# Mutational analysis of a minibinder for a molybdopterin synthase subunit

The target was the molybdopterin synthase sulfur carrier subunit from Chloroflexota.

Target sequence: MGGIRVLDITVLYFAAYREQSGKTTEKFSLTEASILSDLIDTVLKSHPQIKCSKDRMVAAVNEEYQLHNYPLKNGDMVALIPPVSGGQINQE

Starting minibinder: DDDDDEEERRLLNFVLNILDAIVLAINYMITNLIKLLRKLEESEDSDDEETKRIRKRIRIDIKLHKKILKKVLKDYRYYAELLEEANQ

The predicted pose of the binder on its target:
């Protein structure tokens, strides 16, 4: 049945996330049309020891902050950065 | 040999730990500049010319910090990939 297209995504873990995951980088394969929120779900499922609610997780895709509805592309690099205490970032 | 490889991993982790702190500090600065910008946009004085000038300056500072963060994230990726190679 024809190949399913996947996105190959590289995640960079920072600070507490690096310690909690035990990894500095990790590669994930997601279905085509996945958004950043889908990647974050996958990361949290793979590393239940990461202590962060999904809605507080800060991400930069290819070094640019992005909201969780950002559509991913093959080869994207996603940096996961621990949030500031009590703060939210609207990414303009 | 094995001793050299282990020392390389230690040095790479040390560099990454420093880059962690830099990334967190820049993210903290950008977060707080964005919060300040929002407060000024929502104030009763938002149409005042001085307040508009201050908001413009804050937007410039946010852009500058984002450019710095971009360079730091590229360095982090480079050393993180070296660490991944050393761990294989």
């Amino acid at each position: 049945m024809g190949g399913i297209r996947v996105l190959d995504i590289t995640v960079l873990y920072f600070a507490a996330y690096r310690e909690q995951s035990g990894k500095t980088t990790e590669k994930f394969s997601l279905t085509e049309a996945s958004i950043l929120s889908d990647l974050i779900d996958t990361v949290l499922k793979s590393h239940p020891q990461i202590k962060c609610s999904k809605d507080r997780m800060v991400a930069a895709v290819n070094e640019e902050y992005q909201l969780h509805n950002y559509p991913l592309k093959n080869g994207d690099m996603v940096a996961l950065i621990p949030p500031v205490s009590g703060g939210q970032i609207n990414q303009e | 040999d094995d001793d050299d490889d282990e020392e390389e991993r230690r040095l790479l982790n040390f560099v990454l730990n420093i880059l962690d702190a830099i990334v967190l500090a820049i993210n903290y600065m950008i977060t707080n500049l964005i919060k300040l910008l929002r407060k000024l946009e929502e104030s009763e004085d938002s149409d005042d010319e001085e307040t508009k000038r201050i908001r413009k300056r804050i937007r410039i500072d946010i852009k500058l910090h984002k450019k710095i963060l971009k360079k730091v994230l590229k360095d982090y990726r480079y050393y993180a990939e070296l660490l991944e190679e050393a761990n294989q």

All structures described here, and every gain, loss or lack of change in binding, were computational estimates rather than measurements.

## 1. Design V23A/K74R

For V23A/K74R, the model expected binding to fall. In the binder's first helix, Val23 had rested against target Phe14 and Ile81, whereas alanine reached only Phe14. In the second helix, Arg74 met target Glu63 as lysine had. Reduced hydrophobic contact was a plausible cause, although neither mutation was tested alone.

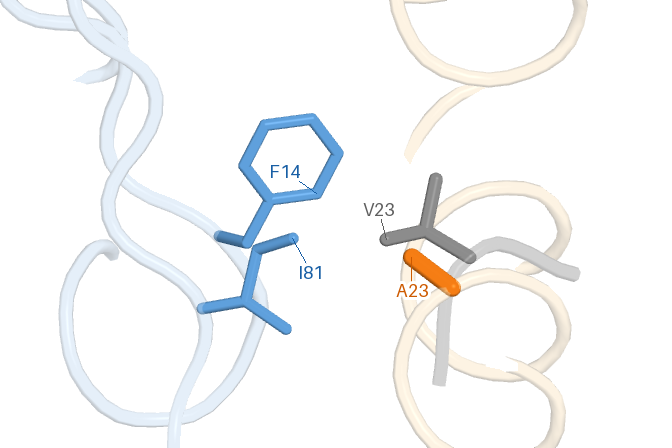
V23A beside target Phe14 and Ile81, with the old side chain gray, the new one orange and target residues blue. These views use one predicted model apiece and draw its polar contacts as dashes; the discussion ignores those that don't recur across predictions.

## 2. Design D20S/L73R

D20S/L73R appeared strongly unfavorable to predicted binding, and the complex could not be modelled reliably. Binder Asp20 had touched target Phe14 and Ala15, hydrogen-bonded to the Ala15 backbone and formed a salt bridge with Arg18. Binder Leu73 had lain against target Phe14 and Glu63. Removing the carboxylate or placing a charge beside the aromatic ring could each have been damaging.

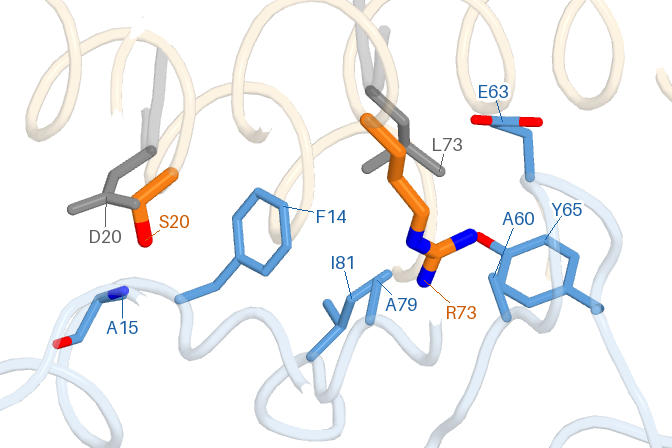
D20S/L73R superimposed on the parent pose, near target Phe14, Ala15 and Glu63.

## 3. Design D20E/R38Y

In the D20E/R38Y variant, predicted recognition of the target was intact. Glu20 lost side-chain contact with target Ala15 but kept the backbone hydrogen bond and the Arg18 salt bridge, suggesting that a longer acid could serve. Binder Asn13 and Leu16 also engaged Arg18, while position 38 made no lasting contact. The parent sequence was retained.

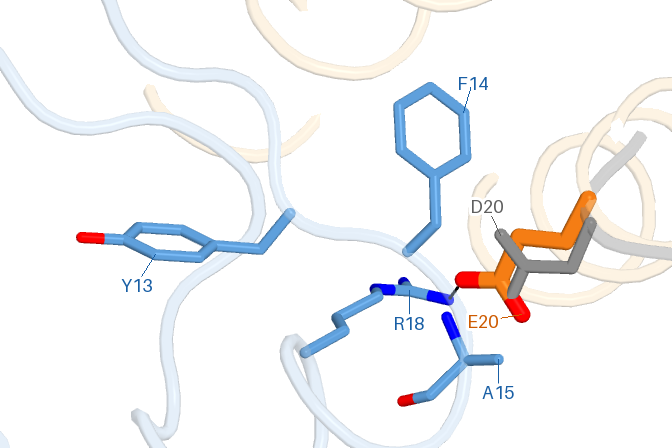
D20E with target Tyr13, Phe14, Ala15 and Arg18.

## 4. Design L73N

In silico, L73N sharply lowered affinity for the target, leaving no dependable pose. This single mutation replaced the leucine against target Phe14 and Glu63 with a polar amide. Since the design carrying arginine here had also fared badly, the position probably needed a hydrophobic side chain to cover Phe14.

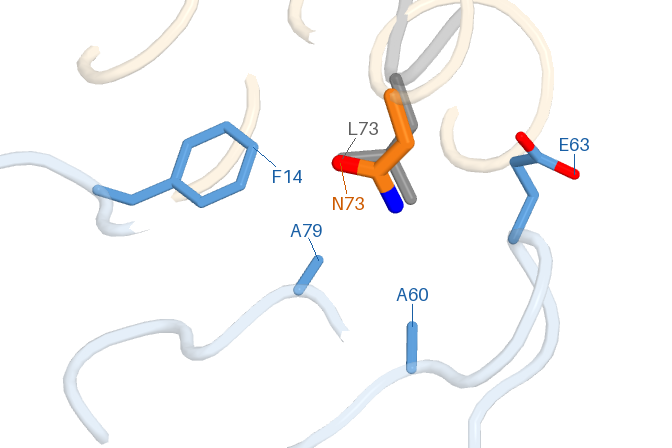
L73N superimposed on the parent pose, with target Phe14, Ala60, Glu63 and Ala79.

## 5. Design R38F/K74E

By the model's reckoning, R38F/K74E was a weaker binder than the parent sequence. Binder position 38 again stayed clear of the target. Glu74, however, brought a negative charge close to target Glu63, where lysine had been complementary, making repulsion the likelier explanation.

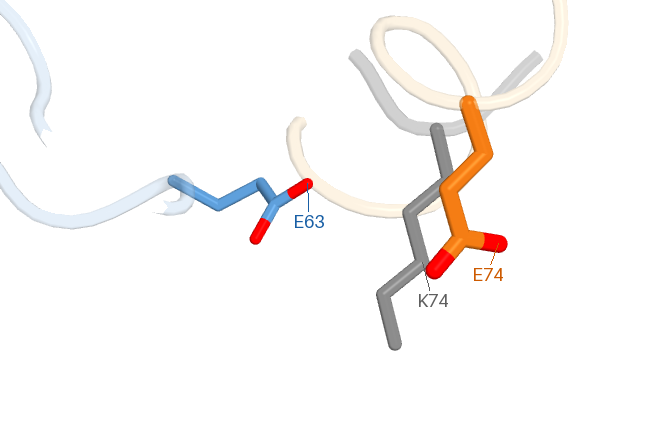
K74E beside target Glu63.

## 6. Design L24F/I30V

With L24F/I30V, binding was expected to decline. In the first helix, Phe24 met target Val84 instead of Ala15 and Pro82, and the shorter Val30 left target Tyr65 and only grazed Ile89. Binder Asn27, Lys66 and Tyr76 also lost contact with target Ile81, Tyr65 and Thr24, respectively. Both mutations preserved hydrophobicity, so side-chain shape seemed to matter.

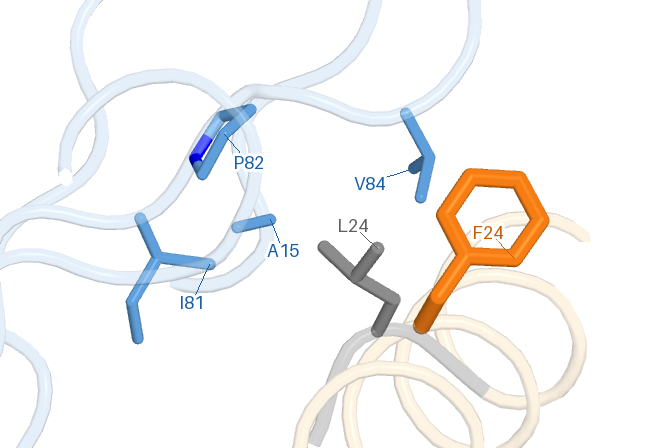
L24F among target Ala15, Ile81, Pro82 and Val84.

## 7. Design L69Y

Placed in the parent sequence, L69Y seemed highly unfavorable to modelled binding, and no trustworthy complex emerged. Leu69, in the second helix, had leaned against Tyr65 in a target loop. A bulky, rigid ring was presumably difficult to accommodate there.

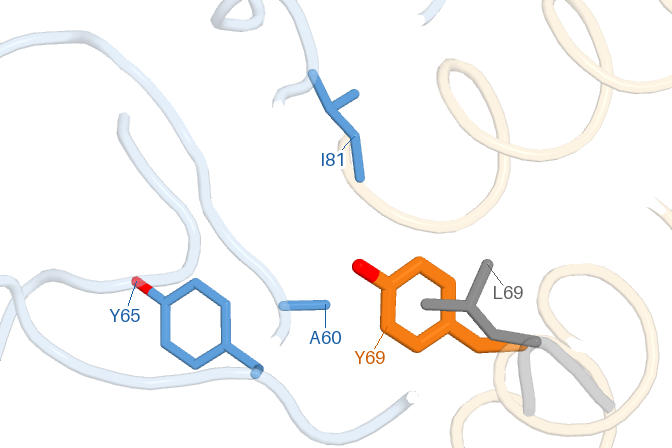
L69Y with target Ala60, Tyr65 and Ile81.

## 8. Design V23A/R77L

Predicted recognition was far poorer in V23A/R77L, whose placement on the target became uncertain. Besides shortening Val23, this design removed binder Arg77, which had lain along target Met77. V23A had accompanied a smaller decline in the first design, suggesting that losing the long, basic side chain added to the damage.

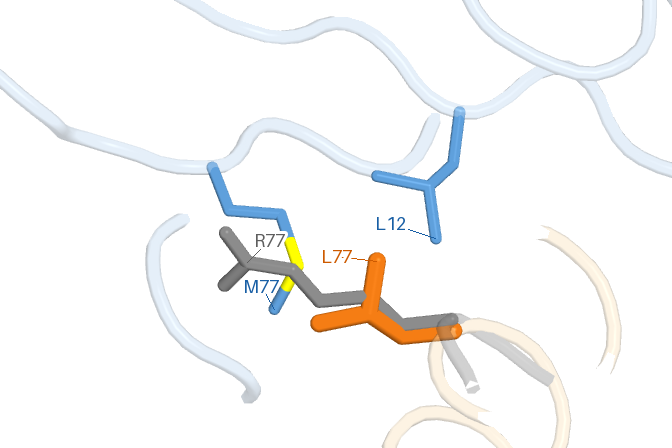
R77L near target Leu12 and Met77.

## 9. Design V23T/L83F

In silico, V23T/L83F left affinity essentially unaltered and was not carried forward. Threonine, branched like valine, still reached target Phe14 and Ile81, so shape may have outweighed polarity at position 23. Phe83 merely brushed target Thr24, as leucine had, and binder Lys66 lost contact with target Tyr65 at no evident cost.

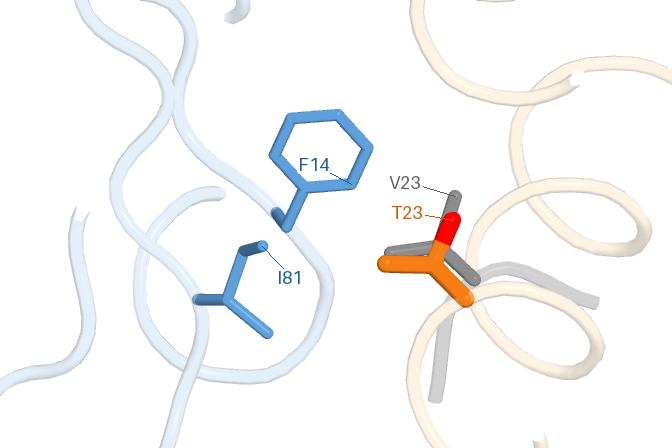
V23T against target Phe14 and Ile81.

## 10. Design K74R/Y76A

The model judged K74R/Y76A a stronger binder, and it became the parent sequence. Arg74 maintained contact with target Glu63. In the same helix, Tyr76 had touched target Leu12, Phe14 and Thr24 and hydrogen-bonded to Arg18 and the Tyr13 backbone, whereas alanine retained only Phe14. The contacts did not explain the gain, and neither mutation could be credited alone, but the tyrosine was evidently dispensable.

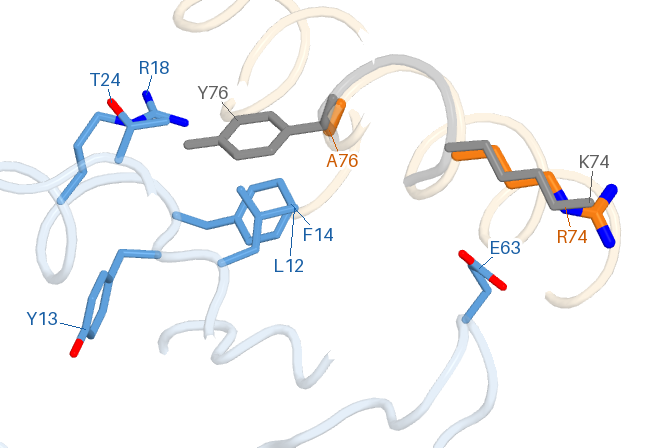
K74R/Y76A with target Leu12, Tyr13, Phe14, Arg18, Thr24 and Glu63.

## 11. Design I60A

For I60A, the model expected binding to hold. Neither side chain at this second-helix position engaged the target, consistent with the neutral result, and Ile60 was kept.

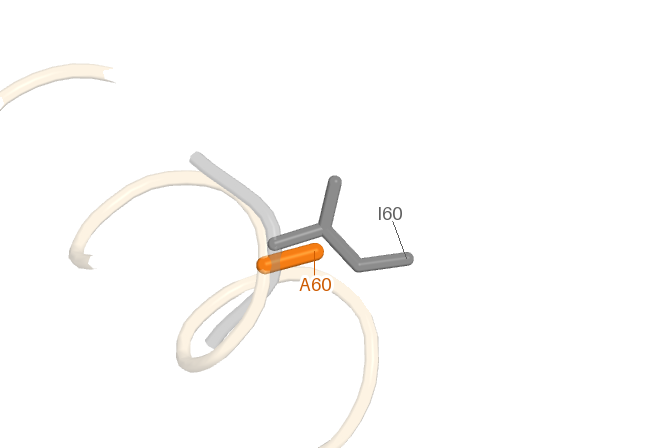
I60A, with no target residue close enough to be drawn.

## 12. Design Y28K/L36Y

Y28K/L36Y appeared favorable to predicted binding, and both first-helix mutations were carried forward. Lys28 lay against target Val84 as tyrosine had, presumably through its aliphatic stem, while position 36 remained outside the interface. These contacts offered no clear reason for the improvement.

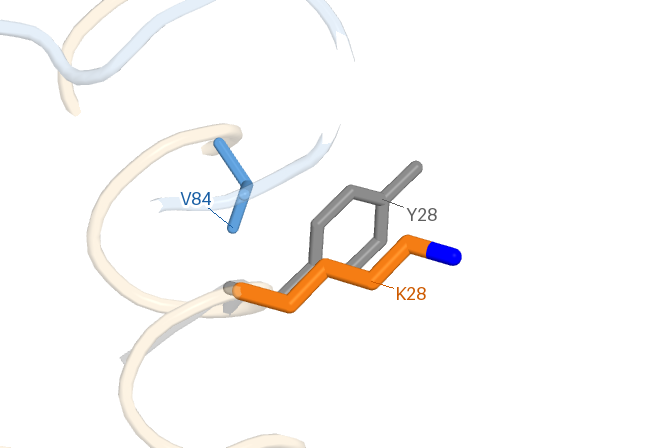
Y28K beside target Val84.

## 13. Design T31V/E41K

In the T31V/E41K variant, modelled recognition was poorer. Binder Thr31 had touched target Val84 and hydrogen-bonded to Gln88 and Gln91 in the C-terminal tail. Valine kept only the Val84 contact, and binder Lys35 lost its hold on target Ile89. Since position 41 did not engage the target, the missing hydroxyl was the more probable cause.

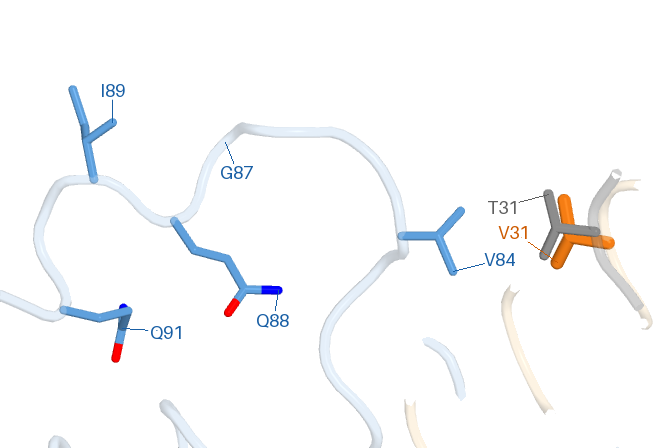
T31V with target Val84, Gly87, Gln88, Ile89 and Gln91.

## 14. Design N27Q/A76P

In silico, N27Q/A76P greatly reduced affinity and gave no credible binding mode. Binder Asn27 had hydrogen-bonded to target Tyr65 and Gln88 while touching Ile81, and Ala76 had adjoined target Phe14. A longer amide might have misaligned those bonds, and proline might have distorted the second helix; the effects could not be separated.

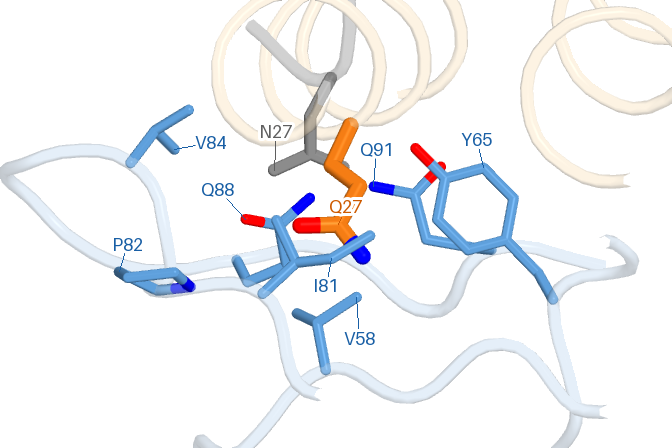
N27Q superimposed on the parent pose, near target Tyr65, Ile81 and Gln88.

## 15. Design N27L/I34Q

By the model's estimate, N27L/I34Q bound more weakly than its parent. Leu27 contacted target Val58, Tyr65 and Ile81 but could not reproduce asparagine's hydrogen bonds, and Gln34 gave up isoleucine's contacts with target Ile89 and Gln91. Binder Leu24 and Ile30 also disengaged from their partners. A new salt bridge from binder Arg77 to target Glu63 apparently did not offset these first-helix losses.

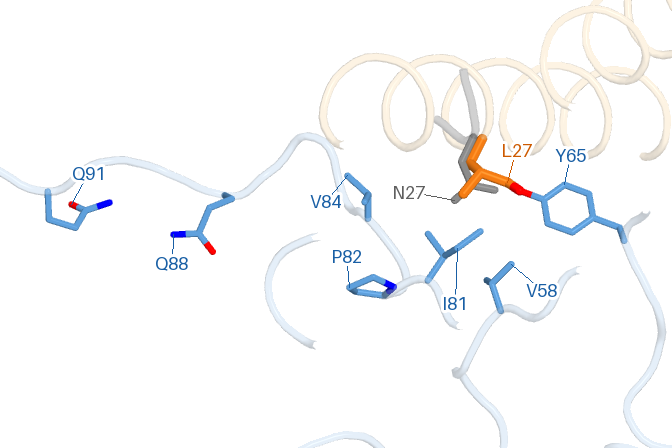
N27L near target Val58, Tyr65, Ile81 and Gln88.

## 16. Design E41K

With E41K alone, binding was expected to stay level, and the parent sequence stood. This charge reversal lay away from the interface. Its neutrality strengthened the inference that T31V had caused the decline in design 13.

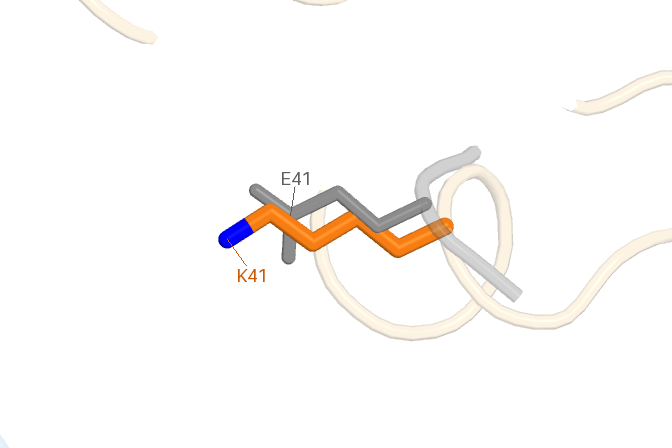
E41K, with no target residue near enough to be shown.

## 17. Design R55I

R55I seemed inconsequential for predicted binding and was not adopted. Neither arginine nor isoleucine at this second-helix position made persistent contact with the target, which probably explained why the charge could be removed.

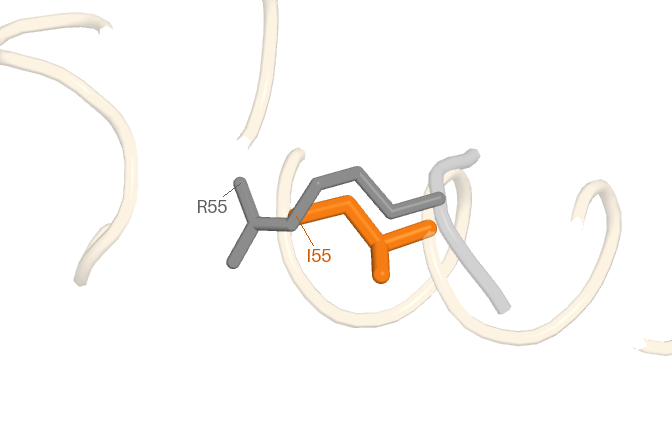
R55I, with no target residue within drawing range.

## 18. Design K70P/R77M

Computed recognition was much poorer in K70P/R77M. Pro70 still touched target Glu63 but lost lysine's salt bridge to Glu64, while binder Met77 preserved contact with the target's own Met77. Binder Asn27 and Lys35 lost contact with target Ile81 and Ile89, respectively. Removing positive charges near the acidic loop and placing proline within a helix could both have contributed.

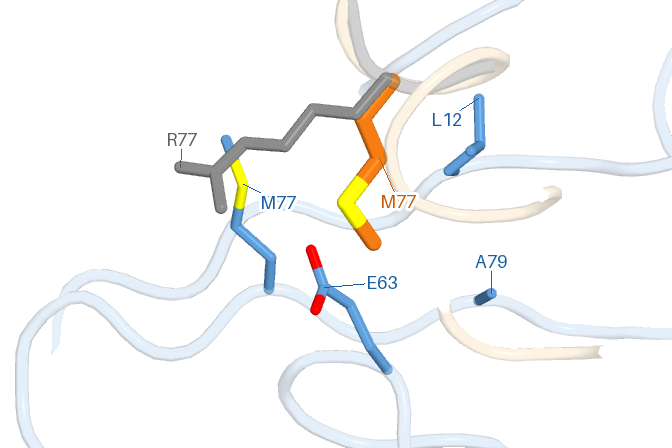
R77M with target Leu12, Glu63, Met77 and Ala79.

## 19. Design L69M

In silico, L69M raised affinity for the target and was retained. Methionine kept the contact with target Tyr65, and binder Arg77 gained a salt bridge to target Glu63. Unlike the tyrosine tried earlier, a flexible, unbranched side chain may have fitted this space and let the second helix settle more favorably.

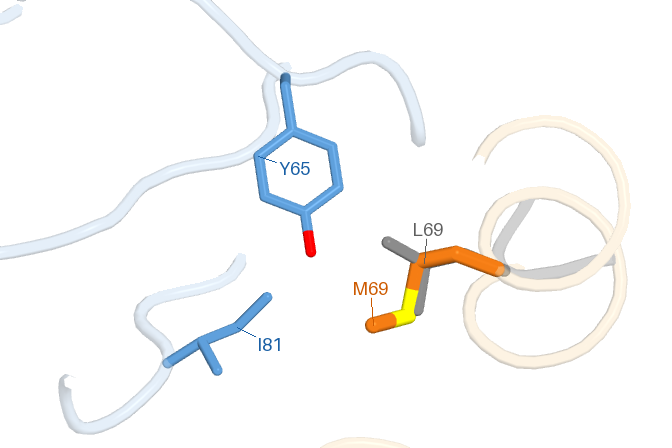
L69M beside target Tyr65 and Ile81.

## Final design and requirements of the target

The best design combined Y28K, L36Y, L69M, K74R and Y76A, and was predicted to bind far better than the starting minibinder, with a confidently modelled interface.

Final sequence: DDDDDEEERRLLNFVLNILDAIVLAINKMITNLIKYLRKLEESEDSDDEETKRIRKRIRIDIKLHKKIMKKVLRDARYYAELLEEANQ

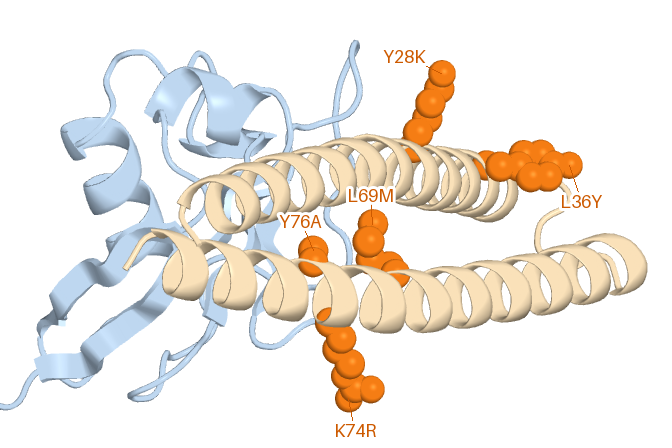
The final complex, with the target pale blue, the binder pale orange and side chains differing from the start as orange spheres.

The predictions favored close hydrophobic coverage of target Phe14, Tyr65, Ile81 and Pro82. On the binder, this meant valine or threonine at 23, leucine at 24 and 73, isoleucine at 30 and methionine at 69, with alanine sufficient at 76. They also favored an acid at binder position 20 for target Arg18, and basic residues at 70, 74 and 77 facing target Glu63 and Glu64. The target's tail was best served by hydrogen bonds from binder Asn27 and Thr31, alongside nonpolar contact from Ile34.

The clearest predicted liabilities were a polar residue at binder position 73 and tyrosine at 69. Evidence from paired mutations also argued against alanine at 23, phenylalanine at 24, valine at 31, an acid at 74 and proline in the second helix.